Substitutions in a nanobody designed against an archaeal acyltransferase

The target is an acyltransferase from Archaea: MVEDNVIIGGGVIILPDITIKENSVIAAGSIVTKDVPSDTVVSGFPAKFMMTRKEYEAKKKLFIESKQHKRNKP

The starting nanobody, numbered sequentially along its chain, is: QVQLVESGGGLVQAGGSLRLSCAASGFISSNAIMYWYRQAPGKEREWVAAIHWDNGYTRYADSVKGRFTISRDNAKNTVYLQMNSLKPEDTAVYYCNVDQWGGDLPLASYWGQGTQVTVSA

Predicted starting complex, target first:
Amino acid sequence: MVEDNVIIGGGVIILPDITIKENSVIAAGSIVTKDVPSDTVVSGFPAKFMMTRKEYEAKKKLFIESKQHKRNKP
Amino acid sequence: QVQLVESGGGLVQAGGSLRLSCAASGFISSNAIMYWYRQAPGKEREWVAAIHWDNGYTRYADSVKGRFTISRDNAKNTVYLQMNSLKPEDTAVYYCNVDQWGGDLPLASYWGQGTQVTVSA
């Protein structure tokens, strides 16, 4: 079961009878062997906690800004 | 795959300076962002500063702007935090963190074990 506002990367394998709770993120190429808690980012073989969804959103914003700044090299 | 070791912490009087180092072992991709975080006793871990490994883009928390400077030396696989005008509220364990990105998703995130900074009044 996949709940609301979940981001699933490419090439993810999810075992049967697993719940992916709301607002979670599964990094590309992960194998999900246990339920994924809400508001978490998981990654790996097997998928394990990497960071909270809140941390991910803040880090993603900074990552995007850093790529755009590259054009105006200081 | 990447190990981070912080150093340079210690005891310093208010108004003083310290320089922290974070030495990385292993490969740091051009899309990596390296961070300093800190955690004071009884408080949640908070972000301090960030630097993009390849292009050197930096950002700072408001509480440290103008006092702290993050820098990197790609040849030494090392990130630095120059801390000036230190205040007692800067007392914390300082952690180095690196994220490696693929598209809009982090592929890996690594943490060091931390270094203690204590600022006496």
């Amino acid at each position: 079961m996949v709940e609301d506002n979940v981001i699933i990367g490419g090439g993810v394998i999810i075992l049967p009878d697993i719940t992916i709770k709301e607002n979670s993120v599964i990094a590309a190429g992960s194998i999900v062997t246990k339920d994924v808690p809400s508001d978490t980012v998981v990654s790996g073989f097997p998928a394990k906690f990497m960071m909270t969804r809140k941390e991910y959103e803040a880090k993603k914003k900074l990552f995007i800004e850093s790529k755009q700044h590259k054009r105006n090299k200081p | 795959q990447v190990q981070l070791v912080e150093s340079g912490g210690g005891l310093v009087q208010a108004g003083g300076s310290l320089r922290l180092s974070c030495a990385a072992s292993g490969f740091i991709s051009s899309n990596a962002i390296m961070y300093w975080y800190r955690q004071a006793p009884g408080k949640e871990r908070e972000w301090v500063a960030a630097i993009h490994w390849d292009n050197g883009y930096t950002r700072y928390a408001d509480s440290v702007k103008g006092r702290f400077t993050i820098s990197r030396d790609n040849a030494k696989n090392t990130v630095y935090l120059q801390m000036n005008s230190l205040k007692p509220e800067d007392t914390a364990v300082y952690y180095c963190n690196v994220d490696q990105w693929g598209g809009d998703l982090p592929l890996a995130s690594y943490w060091g074990q931390g270094t203690q900074v204590t600022v006496s009044a």

All structures and outcomes here are computed, so they are informed guesses and not measurements.

Trial 1. Is predicted binding preserved, improved or reduced by changing aspartate 104 to glycine and leucine 107 to threonine in the binder's CDR3 loop?

Result: Improved. Leu107 only grazes the target's Ser43 and Met50, whereas Thr107 hydrogen-bonds through its backbone to Ser43. Gly104 gives up a backbone hydrogen bond to target Tyr56 and contact with Lys60, but binder Leu105 now reaches target Val25. Glycine's flexibility may help the loop settle. Both substitutions enter the template, the best design so far.

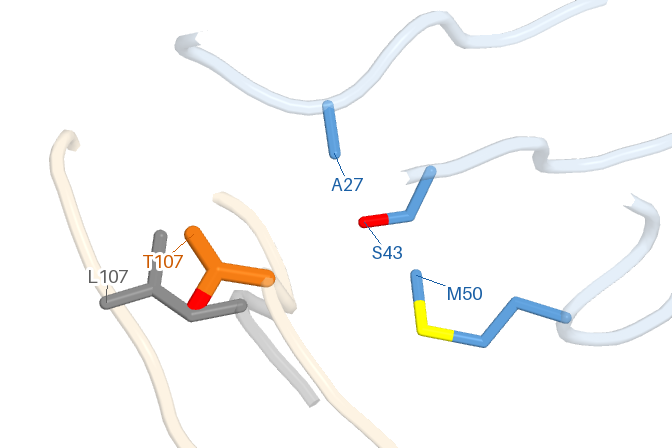
Leucine 107 to threonine near target Ser43 and Met50, with the old side chain gray, the new one orange and target residues blue. Only one of the repeated predictions is pictured each time, with dashes for its possible hydrogen bonds; the text follows the consensus of the predictions, so the two can differ.

Trial 2. Does predicted binding rise after changing isoleucine 33 to phenylalanine in CDR1 and arginine 59 to phenylalanine in CDR2?

Result: No, it falls. Both rings gain contact with target Ser66, but target Glu65 loses its salt bridge to binder Arg59 and its hydrogen bond to binder Tyr57. The extra packing may not repay those polar losses, and the template stays.

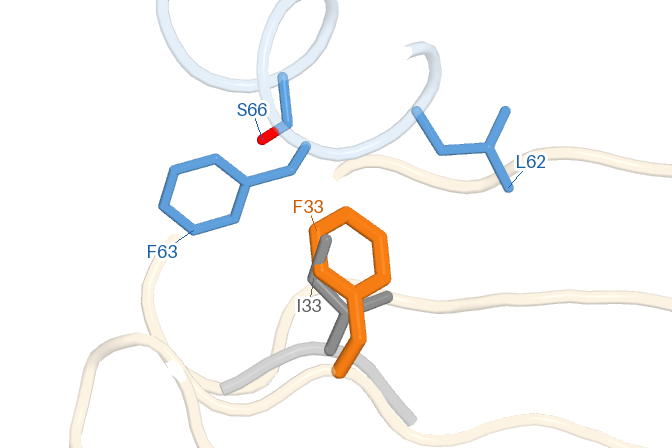
Isoleucine 33 to phenylalanine beside target Leu62, Phe63 and Ser66.

Trial 3. Should we expect gain, loss or no change from asparagine 55 to arginine with arginine 59 to phenylalanine, both in CDR2?

Result: Loss. Asn55 hydrogen-bonds to the backbone of target Ser66 and touches His69, while Arg55 hardly reaches Ser66. With the salt bridge to target Glu65 also gone, polar contacts seem to go unreplaced. Neither substitution is kept.

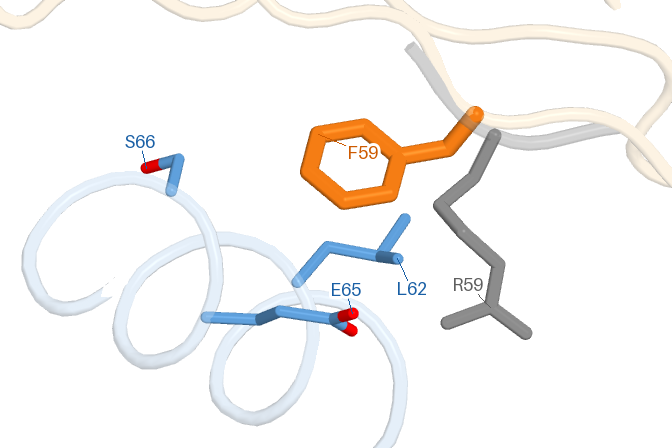
Arginine 59 to phenylalanine beside target Leu62, Glu65 and Ser66.

Trial 4. What is the expected affinity change for asparagine 97 to methionine with serine 109 to histidine, both in CDR3?

Result: A large decrease. In the template, Asn97 hydrogen-bonds to target Lys59 and Ser109 rests against target Met50. Methionine is a poor partner for lysine's charged tip, but the variant cannot be placed reliably, so the cause is uncertain.

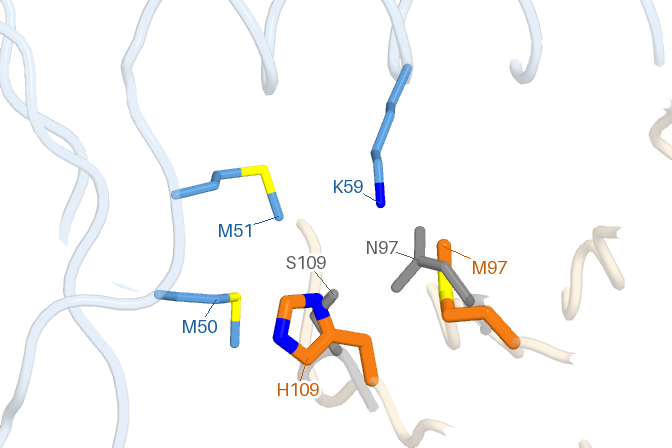
Serine 109 to histidine and asparagine 97 to methionine, with target Met50, Met51 and Lys59.

Trial 5. Would isoleucine 33 to tyrosine, with tyrosine 57 to asparagine in CDR2, make a stronger or a weaker candidate?

Result: Weaker, by prediction. The small Asn57 loses the ring's contacts with target Glu65, Ser66 and His69, and Tyr33 keeps target Phe63 but not Leu62. Binder His52 and Asn55 also lose their hold on Ser66, suggesting that CDR2 loosens.

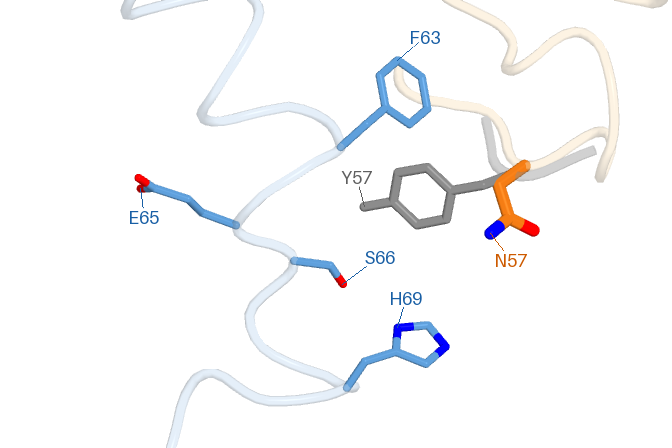
Tyrosine 57 to asparagine near target Glu65, Ser66 and His69.

Trial 6. Is modelled binding preserved, improved or reduced following isoleucine 33 to valine and arginine 59 to tryptophan?

Result: Reduced. The shorter Val33 leaves target Leu62 and only brushes Phe63, probably covering this hydrophobic patch less well. Trp59 lies along the target helix and hydrogen-bonds to Glu65, but that glutamate loses both its salt bridge and its bond to binder Tyr57.

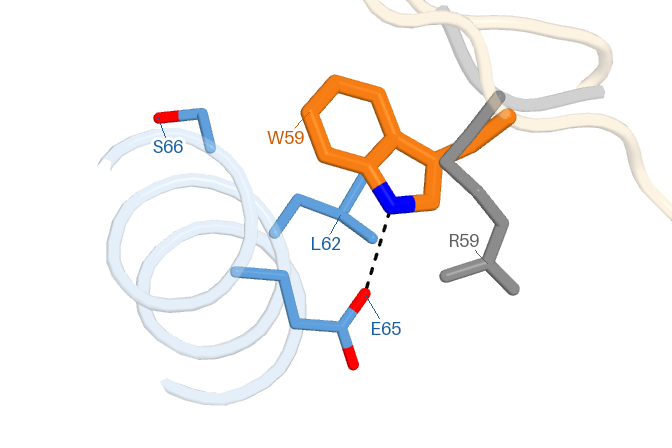
Arginine 59 to tryptophan beside target Leu62, Glu65 and Ser66.

Trial 7. Does computed binding rise after isoleucine 33 to phenylalanine, histidine 52 to aspartate in CDR2 and aspartate 99 to threonine in CDR3?

Result: Yes, it rises. Phe33 covers target Leu62 and Phe63 and extends to Ser66. Where His52 simply rests on Ser66, Asp52 adds a hydrogen bond to it and a salt bridge to target Lys67. Thr99 trades a salt bridge with target Lys59 for a hydrogen bond. Broader packing and charge pairing plausibly help, though no substitution can be credited alone. All three join the template.

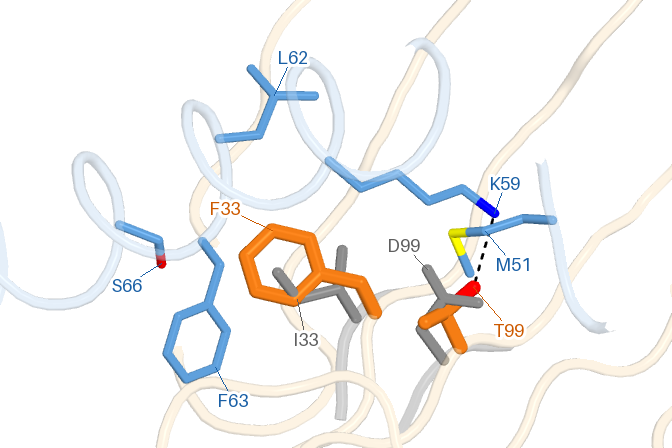
Isoleucine 33 to phenylalanine and aspartate 99 to threonine, with target Lys59, Leu62, Phe63 and Ser66.

Trial 8. Is the prediction gain, loss or no change for threonine 99 to aspartate with serine 109 to aspartate?

Result: Loss. Both aspartates form salt bridges to target Lys59, and Asp109 touches target Met51 as well as Met50, so the contacts do not explain the result. Crowding negative charges together, partly away from water, may cost more than the bridges return.

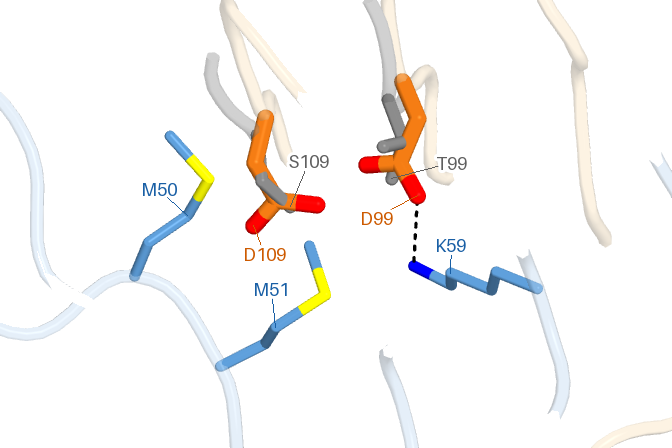
Serine 109 to aspartate and threonine 99 to aspartate, with target Met50, Met51 and Lys59.

Trial 9. What affinity change is expected from phenylalanine 33 to serine with leucine 105 to lysine in CDR3?

Result: A decrease. Ser33 retains almost none of the ring's contact with the target helix. Lys105 keeps target Ile7 but loses Tyr56, as does binder Trp101. Both substitutions put polar groups against largely hydrophobic surfaces, a likely mismatch.

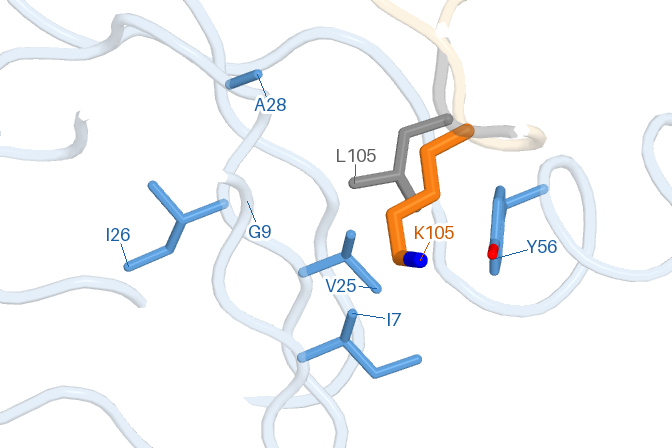
Leucine 105 to lysine near target Ile7, Val25 and Tyr56.

Trial 10. Would asparagine 31 to tyrosine in CDR1, with threonine 107 to aspartate, give a stronger or a weaker predicted binder?

Result: Weaker, it seems. Tyr31 lies against target Phe63 and Lys67, where Asn31 only skims Lys67, and Asp107 keeps the backbone bond to target Ser43. These contacts leave the decline unexplained.

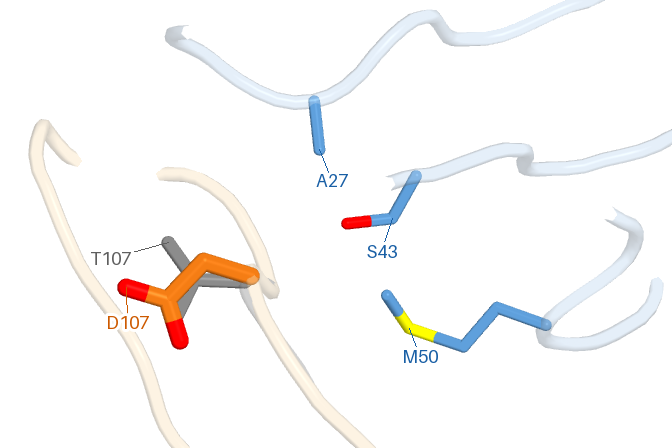
Threonine 107 to aspartate near target Ala27, Ser43 and Met50.

Trial 11. Is predicted binding preserved, improved or reduced following tyrosine 57 to histidine and proline 106 to tyrosine?

Result: Greatly reduced. No dependable structure of the complex emerges. In the template, Tyr57 meets target Glu65, Ser66 and His69, while Pro106 in CDR3 nestles against target Met50, Met51 and Tyr56. Replacing the rigid proline could distort that loop, but this is conjecture.

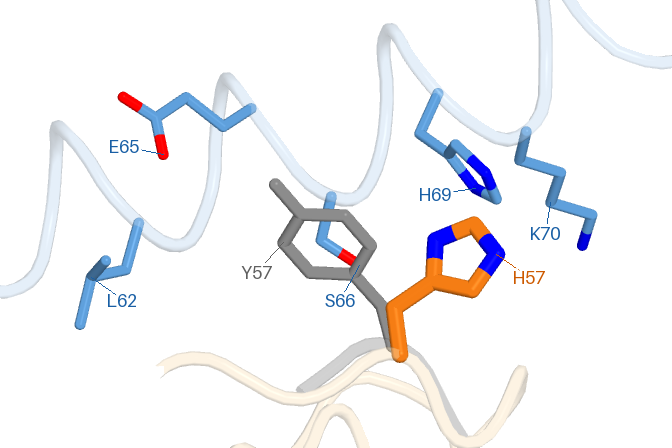
Tyrosine 57 to histidine, laid onto the template's pose, near target Glu65, Ser66 and His69.

Trial 12. Does modelled binding rise after asparagine 55 to tyrosine and threonine 99 to glutamate?

Result: No, it falls sharply. The template's Asn55 and Thr99 hydrogen-bond to target Ser66 and Lys59, respectively. Longer side chains may not fit the same geometry, though the variant's placement is too uncertain to tell.

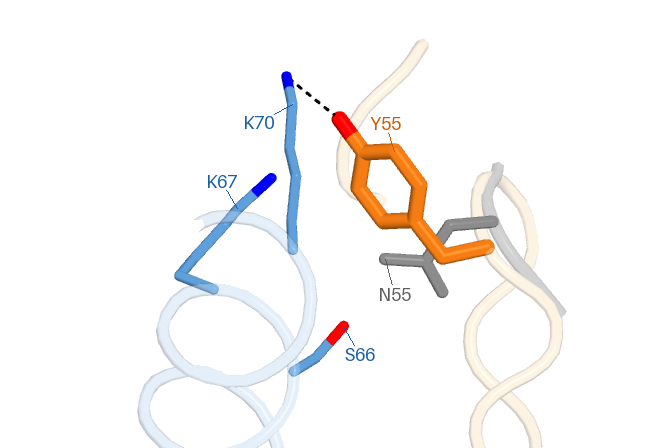
Asparagine 55 to tyrosine near target Ser66, Lys67 and Lys70.

Trial 13. Should we expect gain, loss or no change from threonine 99 to glutamate, tryptophan 101 to leucine and serine 109 to tyrosine, all in CDR3?

Result: A large loss. Trp101 spans target Tyr56, Lys59, Lys60 and Phe63, whereas Leu101 reaches only Phe63. Glu99 loses the hydrogen bond to Lys59, although Tyr109 gains one. Binder Leu105 leaves target Ile7 and binder Thr107 releases target Ser43, suggesting that much of the loop shifts.

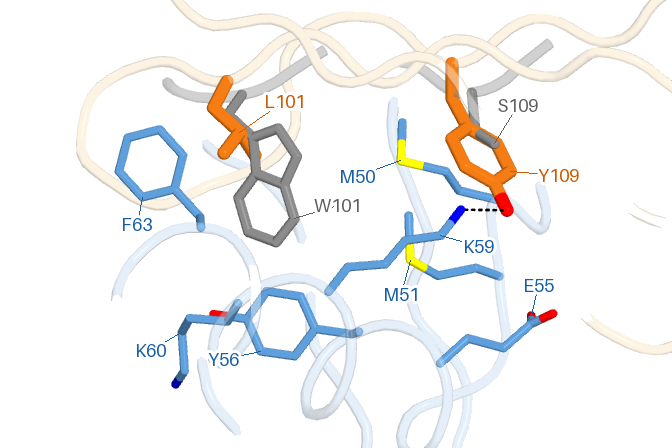
Tryptophan 101 to leucine and serine 109 to tyrosine, with target Met50, Tyr56, Lys59 and Phe63.

Trial 14. What is the expected affinity change for aspartate 52 to glutamate with serine 109 to arginine?

Result: A large decrease. The template's Asp52 engages target Ser66 and Lys67, and its Ser109 touches target Met50. A bulky positive side chain at 109 may sit badly near target Lys59, but there is no trustworthy structure to confirm it.

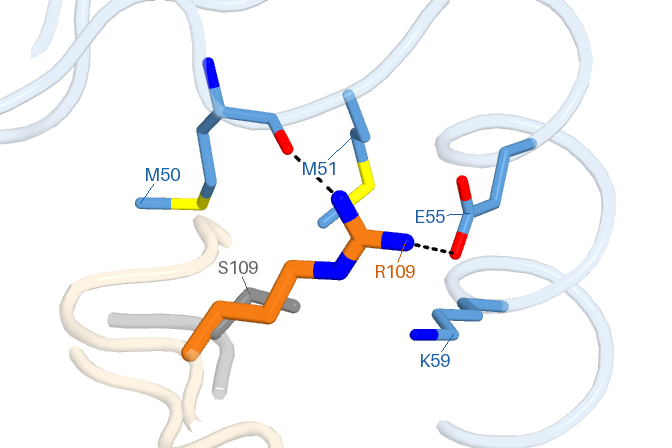
Serine 109 to arginine near target Met50, Glu55 and Lys59.

Trial 15. Would aspartate 54 to serine with tyrosine 57 to aspartate, both in CDR2, make a stronger or a weaker candidate?

Result: Neither; it is predicted to be about equivalent. Position 54 scarcely meets target Lys67 either way, and Asp57 loses most of the ring's contacts. New contacts, from binder Tyr35 to target Leu62 and from the binder's Gly104 backbone to target Lys60, may compensate. The template is unchanged.

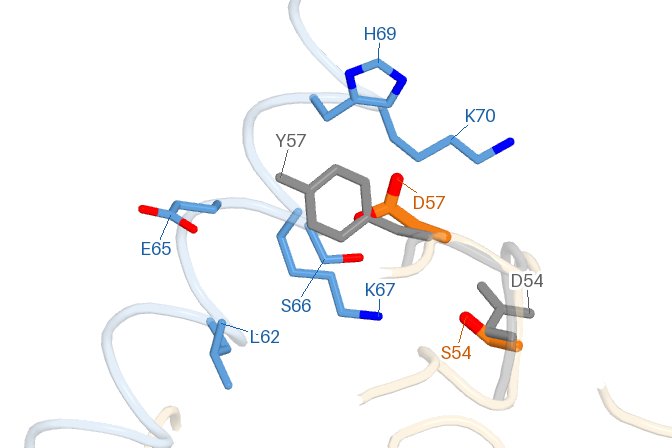
Tyrosine 57 to aspartate and aspartate 54 to serine, with target Glu65, Ser66, Lys67 and His69.

Trial 16. Is computed binding preserved, improved or reduced following aspartate 52 to glutamate, leucine 105 to tyrosine and threonine 107 to valine?

Result: Reduced. Glu52 adds a salt bridge to target Lys70, and Tyr105 leaves target Tyr56 to spread over Gly9, Val25, Ala27 and Ala28. Yet Val107 lacks the backbone bond to target Ser43, and binder Asn55 loses its bond to target Ser66. These losses may outweigh the added contacts.

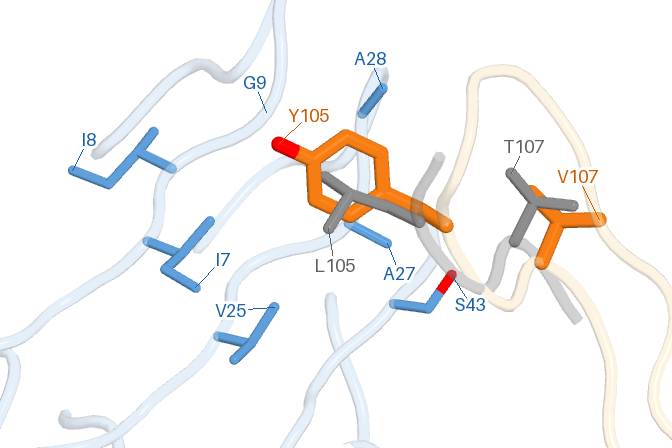
Leucine 105 to tyrosine and threonine 107 to valine, with target Ile7, Val25, Ala27 and Ser43.

Trial 17. Does predicted binding rise after aspartate 52 to leucine and glycine 104 to asparagine?

Result: No, it falls. Nonpolar Leu52 cannot reproduce aspartate's bonds to target Ser66 and Lys67. Asn104 gains a backbone bond to target Tyr56, but CDR3 loses its hold on target Ile7 and Ser43, consistent with glycine suiting this loop.

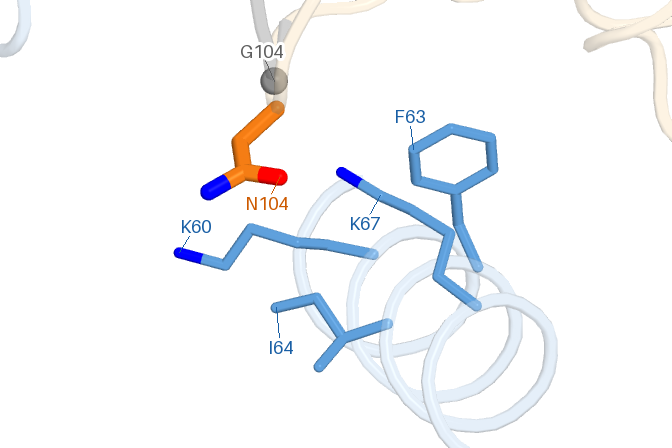
Glycine 104 to asparagine near target Lys60 and Phe63.

Trial 18. Is the prediction gain, loss or no change for asparagine 55 to aspartate, leucine 105 to valine and serine 109 to phenylalanine?

Result: A large loss. Asp55 exchanges the hydrogen bond to target Ser66 for contact with Lys70, and Val105 seems too short to reach target Ile7 and Tyr56. Phe109 adds contact with target Met51, but binder Thr107 loses its bond to target Ser43.

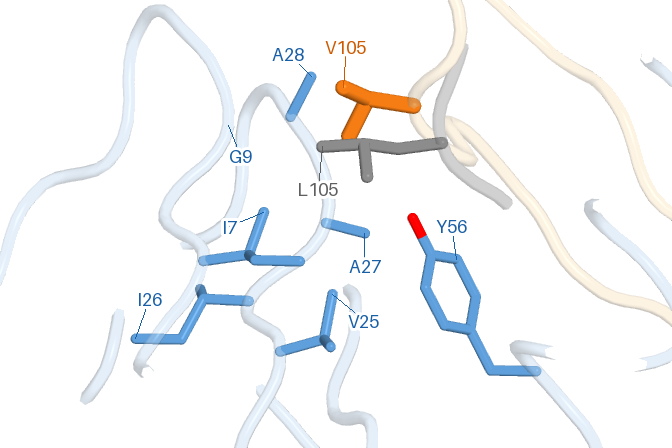
Leucine 105 to valine near target Ile7, Ala27 and Tyr56.

Trial 19. What affinity change is expected from asparagine 55 to arginine with arginine 59 to phenylalanine on the present template?

Result: An increase. Where Asn55 bonds only to target Ser66, Arg55 hydrogen-bonds to the target backbone at Ser66, His69 and Arg71, and its own backbone pairs with that of Lys73. Arginine's reach and multiple donors appear to suit this loop beyond the helix. Phe59 gives up the salt bridge to target Glu65 but lies across Leu62, Glu65 and Ser66. Both are kept. The same pair loses in trial 3, so its benefit evidently depends on one or more of the substitutions from trial 7.

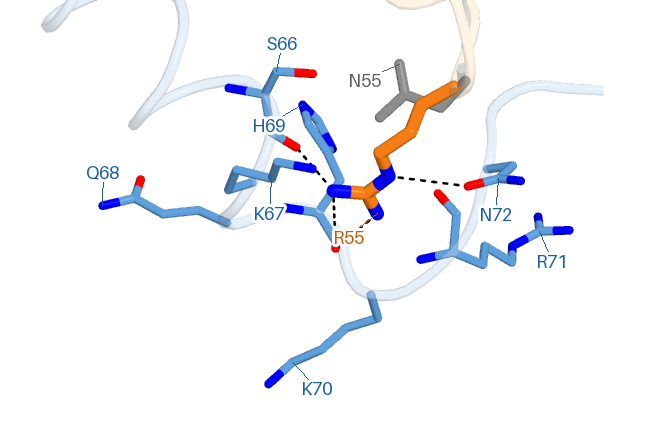
Asparagine 55 to arginine beside target Ser66, His69 and Arg71.

This is the best design overall, predicted to bind far better than the starting nanobody, with a confidently modelled interface: QVQLVESGGGLVQAGGSLRLSCAASGFISSNAFMYWYRQAPGKEREWVAAIDWDRGYTFYADSVKGRFTISRDNAKNTVYLQMNSLKPEDTAVYYCNVTQWGGGLPTASYWGQGTQVTVSA

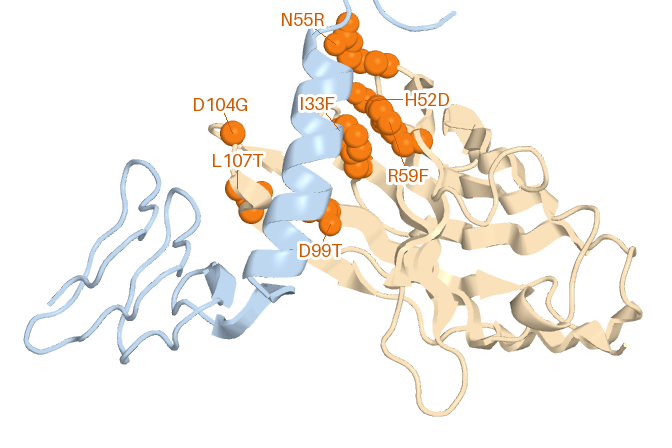
The whole final complex, with the target pale blue, the binder pale orange and side chains that differ from the start as orange spheres.

What, then, does this target want? The predictions favor broad aromatic cover of its helix from Tyr56 to Ser66, supplied by binder Phe33, Phe59 and Trp101. They favor compact polar partners alongside: binder Asn97 and Thr99 for target Lys59, and binder Asp52 for target Ser66. In that setting, and together with Phe59, they favor an arginine at binder position 55 that reaches the backbone beyond the helix. In CDR3 they favor a flexible Gly104, hydrophobic Leu105 and Pro106 against the target's Ile7, Met50, Met51 and Tyr56, and a backbone bond from Thr107 to target Ser43.

The predictions disfavor variants that shrink binder residues 33, 101 or 105, replace Thr99 with an acidic residue, or enlarge Ser109, even when new contacts appear. Since every trial combines substitutions, these preferences are inferences, and they can change with the surrounding residues.